# Tuning a minibinder against a Bacillaceae transcriptional regulator

The target is a transcriptional regulator from Bacillaceae, or possibly one domain of it.

Target sequence: MYYYGERKPLKERMEEKEKEILGVIAKLLKKGNHPPSVREITRAAGMNSTSTTFEYLKRLQKKGLIDWEPKKIRTLKIIKKESSAE

Starting binder: QNYVGVSLDELSPSDKRILRKAVSDLLSDPIFLDEAKELGISPAELAQRHVKNMAEHYDGPGDPELEVFKKYKKSPKVFKELAEEYKRLNQ

The predicted pose of the binder on its target:
């Protein structure tokens, strides 16, 4: 595997991964009758690291795009923000 | 006595395997490495931070990985040694 420095800024690479993970969460919530675990999200996103996945979940939560009850990831939900038209 | 001063050699084989995988998965990620650089901390320190954050804020009952993370979330020597091991094996 070769990842020679093509110059996407770090922020953009992180935001792309966040969007990918948000899409995975939406798909899992549609298919399942219960919110997914971090491990289920990790697997569905094609990632290896649950701790990396959790960091992205925290980033999405901080941006107000998802939320969950403290320590209870199986209460995970997507936040539909009103009037984000532009 | 406690896990704060623990070195890698003191871990059981199964605990060591779980942490080695967790650290290796982080250190192989270019985004993770670039984040550590931007924050001005070592990859070992950022890896410990990731493990600690998950251990403190996620409750996965019956998850062996999480049980190990809880044990060693405050054990900087283990993360330093695993990061050095990874670097040695992947130079």
């Amino acid at each position: 595997m070769y990842y020679y420095g093509e110059r996407k800024p770090l922020k953009e690479r992180m935001e792309e991964k966040e969007k990918e993970i948000l899409g995975v969460i939406a798909k899992l919530l549609k298919k399942g009758n219960h919110p997914p675990s971090v491990r289920e999200i990790t697997r569905a996103a094609g990632m290896n690291s649950t701790s990396t996945t959790f960091e992205y979940l925290k980033r999405l939560q901080k941006k107000g795009l998802i939320d969950w009850e403290p320590k209870k990831i199986r209460t995970l939900k997507i936040i539909k923000k009103e009037s984000s038209a532009e | 006595q406690n896990y704060v001063g623990v070195s890698l050699d003191e871990l059981s084989p199964s605990d060591k395997r779980i942490l080695r995988k967790a650290v290796s998965d982080l250190l192989s990620d270019p985004i993770f490495l670039d984040e550590a650089k931007e924050l001005g901390i070592s990859p070992a320190e950022l890896a410990q931070r990731h493990v600690k954050n998950m251990a403190e804020h996620y409750d996965g009952p019956g998850d062996p990985e999480l049980e190990v993370f809880k044990k060693y979330k405050k054990s900087p020597k283990v993360f330093k040694e695993l990061a050095e091991e990874y670097k040695r094996l992947n130079q």

Every structure and binding effect described here is a computer prediction rather than a measurement.

## Around the binder's central helices

The first mutant changes the binder through K to E at position 21, D to Y at position 29 and D to S at position 59, and its predicted affinity falls sharply. E21 loses a faint contact with target N48, while Y29 settles against target T52 and binder D25 gains hydrogen bonds. In the loop after helix 3, S59 still touches target K71, but their backbone hydrogen bond is gone. No single substitution can be blamed, and the starting design remains the running best.

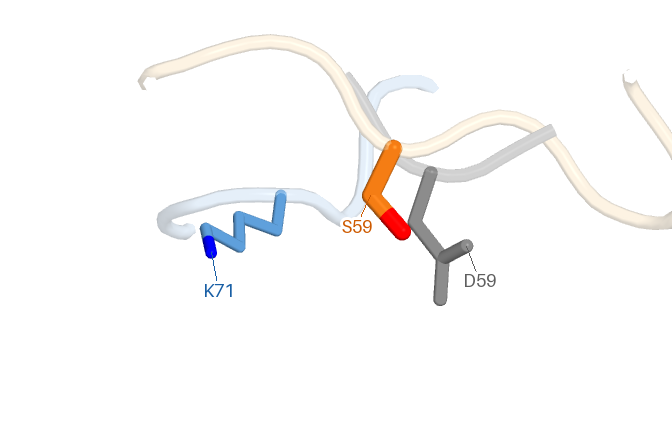
D to S at position 59, with the old side chain in gray, the new one in orange and target K71 in blue. Only one of the repeated predictions is pictured each time, with dashes for its possible hydrogen bonds; the description keeps to bonds found in a majority of the models.

Next is N to Y at position 53, in helix 3. Predicted affinity: much worse. The tyrosine reaches target F54 and K58 but gives up asparagine's hydrogen bond to target E55. Binder Y58 also loses target I73, suggesting that the added bulk disturbs nearby packing.

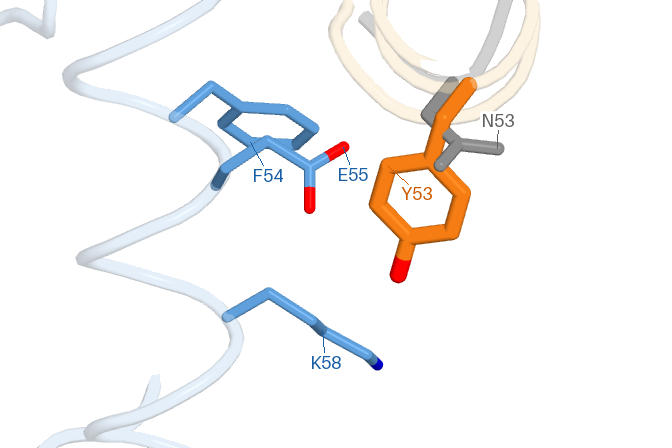
N to Y at position 53, with target F54, E55 and K58.

Carrying E to A at position 65, in helix 4, the binder is predicted to bind less well than the running best. Glutamate forms a salt bridge with target R39 and a hydrogen bond with target T50. Alanine can make neither, which probably explains the decline.

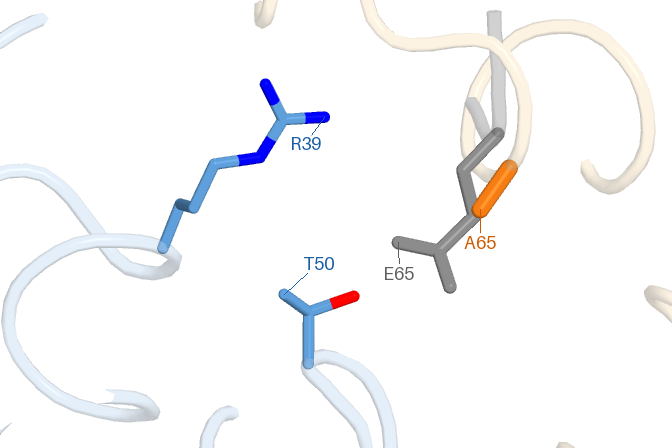
E to A at position 65, with target R39 and T50.

With E to F at position 35, N to H at position 53 and D to P at position 63, computed affinity drops steeply. The original residues make polar links to target R59, E55 and R39, respectively. The mutant cannot be placed reliably on the target, so its contacts offer no explanation.

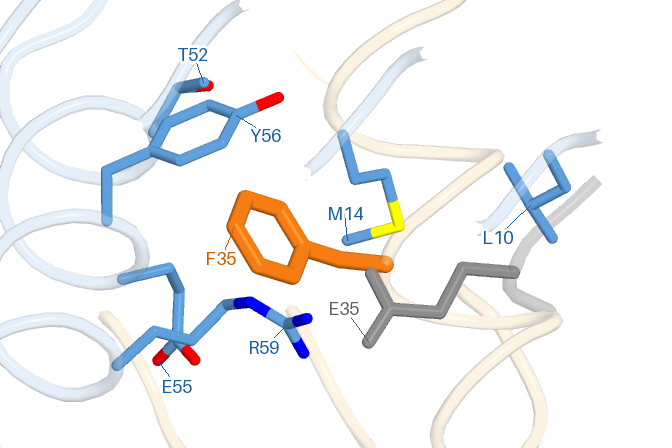
E to F at position 35, with target residues including M14 and R59.

Next is D to L at position 34, in helix 2. Expected affinity: lower. Leucine preserves the contact with target L10 but cannot form aspartate's salt bridge to target R13. Charge appears more useful here than extra hydrophobic surface.

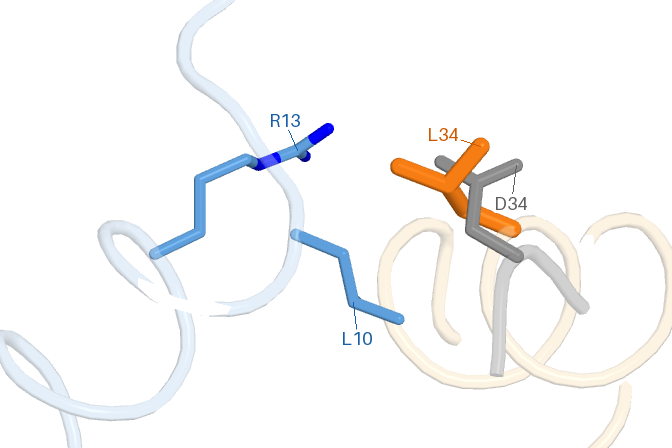
D to L at position 34, with target L10 and R13.

Carrying P to E at position 30, also in helix 2, the binder is predicted to bind better than the running best. Both residues only graze target R13, so these contacts do not explain the gain, although an acid may suit the positive charge nearby. This mutant becomes the running best, and E30 is carried forward.

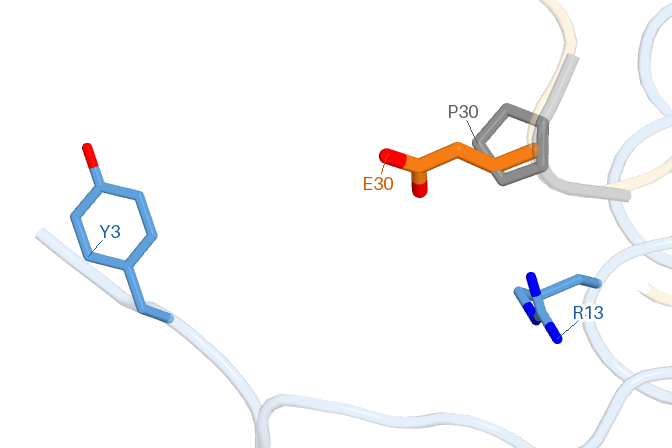
P to E at position 30, with target Y3 and R13.

Helix 3 is modified through H to D at position 57, and modelled affinity falls. Aspartate stays against target F54 and adds a salt bridge to target K58. That new pairing may not repay the loss of histidine's ring beside an aromatic neighbor.

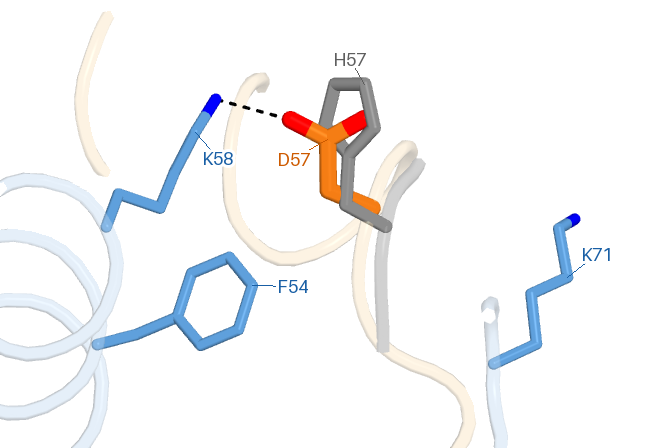
H to D at position 57, with target F54, K58 and K71.

## The target's serine and threonine patch and its surroundings

Next is L to F at position 26, in helix 1. Predicted affinity: far lower. Leucine only brushes target S49, S51 and T52, whereas phenylalanine presses against the latter two. Binder K21 gains a hydrogen bond to target N48, but binder D59 loses its backbone bond to target K71, hinting that the ring shifts how the binder sits.

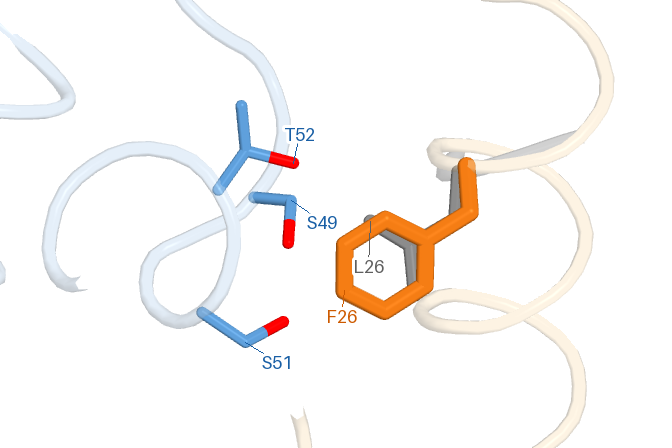
L to F at position 26, with target S49, S51 and T52.

Carrying L to Y at position 26, the binder is expected to bind more weakly than the running best. Tyrosine also lies against target S51 and T52, and adds hydrogen bonds to S51. These may explain why it costs less than phenylalanine, but both rings seem too bulky here.

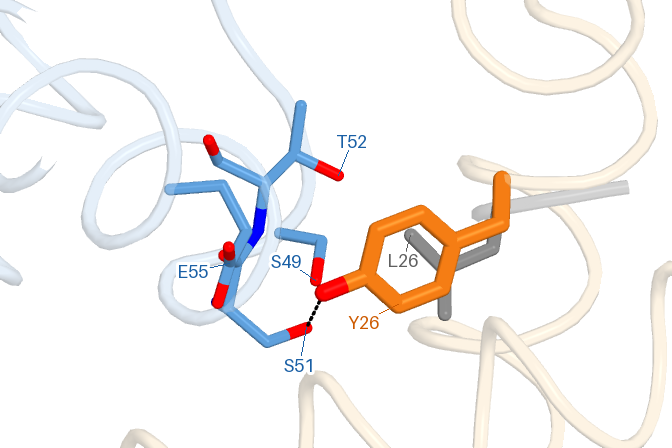
L to Y at position 26, with target S49, S51, T52 and E55.

The binder is modified through H to D at position 57, G to D at position 60 and F to K at position 69, and predicted affinity rises. D57 again meets target F54 and K58, and now makes a backbone hydrogen bond to target K71 as binder D59 loses its own. Where glycine has no lasting contact, loop residue D60 touches target I73 and pairs with target R39, which binder E65 releases. In helix 4, K69 replaces a glancing contact with hydrogen bonds to target T50 and S51.

All three substitutions join the running best. Since D57 alone is unfavorable, the gain probably depends on D60, K69 or the combination.

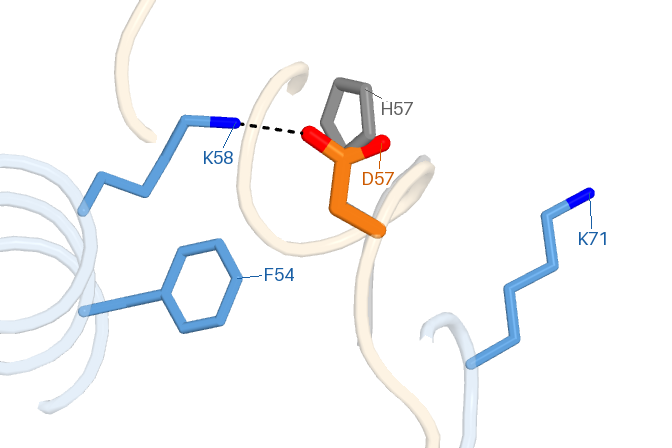
H to D at position 57 in the triple mutant, with target F54, K58 and K71.

Next come D to T at position 25, D to W at position 34 and Y to W at position 58. Computed affinity: much worse. No dependable bound arrangement emerges. Removing the salt bridge to target R13 may contribute, as may enlarging Y58 where it fits against target V38, F54 and I73, but the effects cannot be separated.

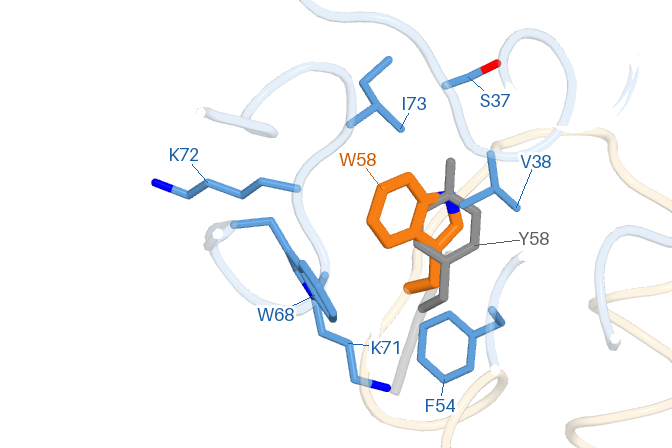
Y to W at position 58, with target residues including V38, F54 and I73.

## The binder's acidic residues and hydrophobic center

Carrying E to D at position 35, in helix 2, the binder is predicted to bind worse than the running best. Both acids rest against target M14, so the contacts leave the cause open. Glutamate's extra methylene may simply give a better fit.

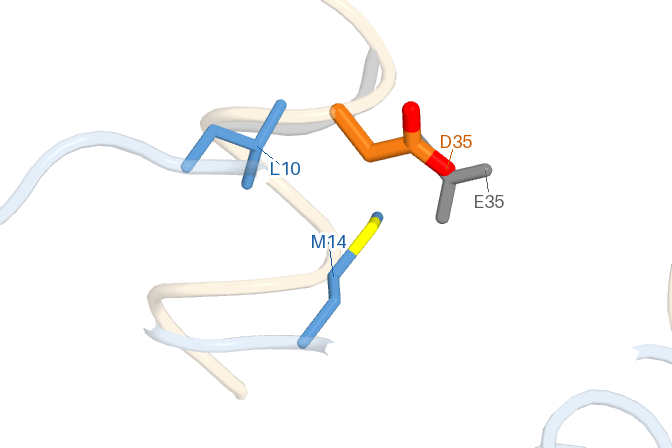
E to D at position 35, with target L10 and M14.

The loop before helix 4 is modified through D to S at position 63, and expected affinity declines. A salt bridge to target R39 becomes a hydrogen bond, and binder D60 loses its own bridge to that arginine. Binder E65 reconnects with target R39 and T50, apparently without making up the difference.

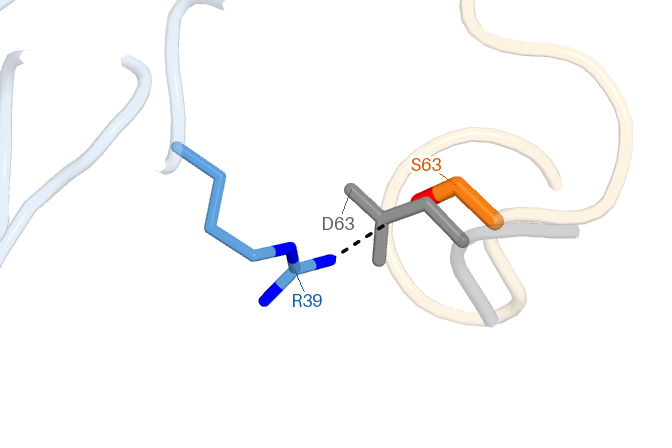
D to S at position 63, with target R39.

Next is D to A at position 59, in the same loop. Predicted affinity: sharply reduced. Alanine keeps contact with target K71 and adds target K72, yet binder Y58 and D60 both lose target I73. Aspartate may help shape the loop while complementing the nearby lysines, which would also fit the earlier mutant containing S59.

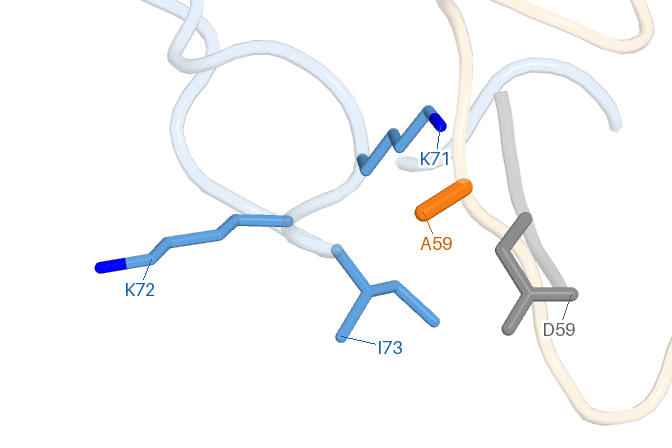
D to A at position 59, with target K71, K72 and I73.

Carrying M to A at position 54, in helix 3, the binder is modelled as binding far more weakly than the running best. Methionine spans target V38, T50 and F54, whereas alanine touches target S51 and F54. Binder Y58 also loses its hydrogen bond to the backbone of target V38 and its contact with target I73. The long nonpolar side chain probably both fills space and supports the tyrosine.

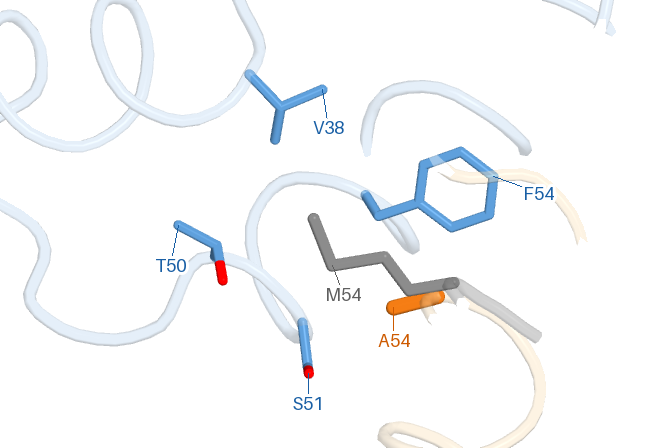
M to A at position 54, with target V38, T50, S51 and F54.

Helix 1 is modified through D to L at position 25, and predicted affinity holds about steady. Either side chain lies against target N48 and S49, suggesting that charge matters little here. A new hydrogen bond between binder D57 and target W68 brings no clear benefit, and the running best keeps D25.

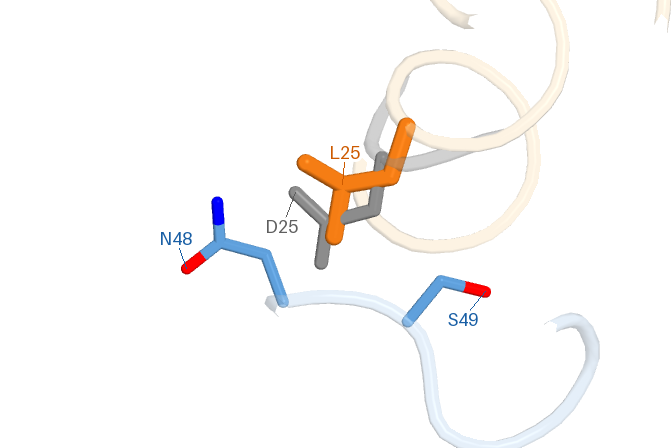
D to L at position 25, with target N48 and S49.

Next come D to R at position 34, E to K at position 56 and E to V at position 65. Expected affinity: far lower. The mutant's placement is too uncertain to read contacts from. Repulsion is plausible, since positive charges replace acids near target R13 and K71, while E65 has only a faint contact with target T50 to lose.

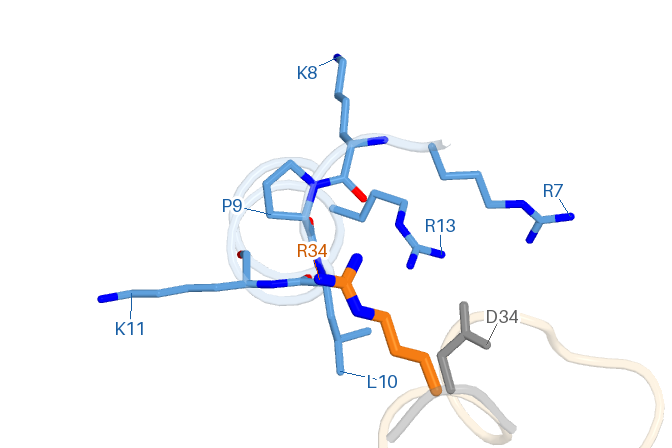
D to R at position 34, laid onto the running best's pose, with target residues including R7, L10 and R13.

## What the target wants from a binder

The overall best design carries P to E at position 30, H to D at position 57, G to D at position 60 and F to K at position 69. It is predicted to bind far better than the starting design. In its confidently modelled interface, E30 forms a salt bridge with target R7, a contact not seen when that substitution first appears.

Final binder: QNYVGVSLDELSPSDKRILRKAVSDLLSDEIFLDEAKELGISPAELAQRHVKNMAEDYDDPGDPELEVKKKYKKSPKVFKELAEEYKRLNQ

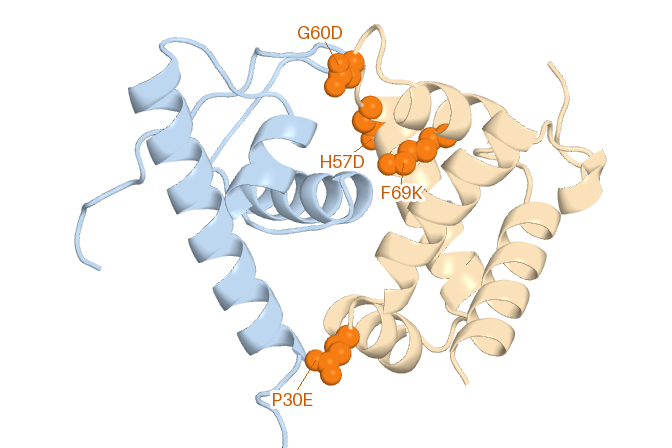
The final complex, with the target in pale blue, the binder in pale orange and the side chains that differ from the start as orange spheres.

The predictions favor a hydrophobic center in which binder M54 and Y58 together cover target V38, F54 and I73. Around it they favor acids facing the target's basic residues: E30 toward R7, D34 toward R13, D59 beside K71, and D60 and D63 toward R39. They also prefer the longer acid at binder position 35 and a compact hydrogen-bonding N53 opposite target E55. Binder D57, D60 and K69, the last bonding to target T50 and S51, are supported only as a set, while position 25 tolerates either aspartate or leucine.

The predictions disfavor aromatic rings at binder positions 26 and 53, trimming M54 to alanine, and removing the charge at 34, 59 or 63. An added contact is not enough by itself, since several mutants gain one locally while loosening the binder loop's hold on target K71 or I73.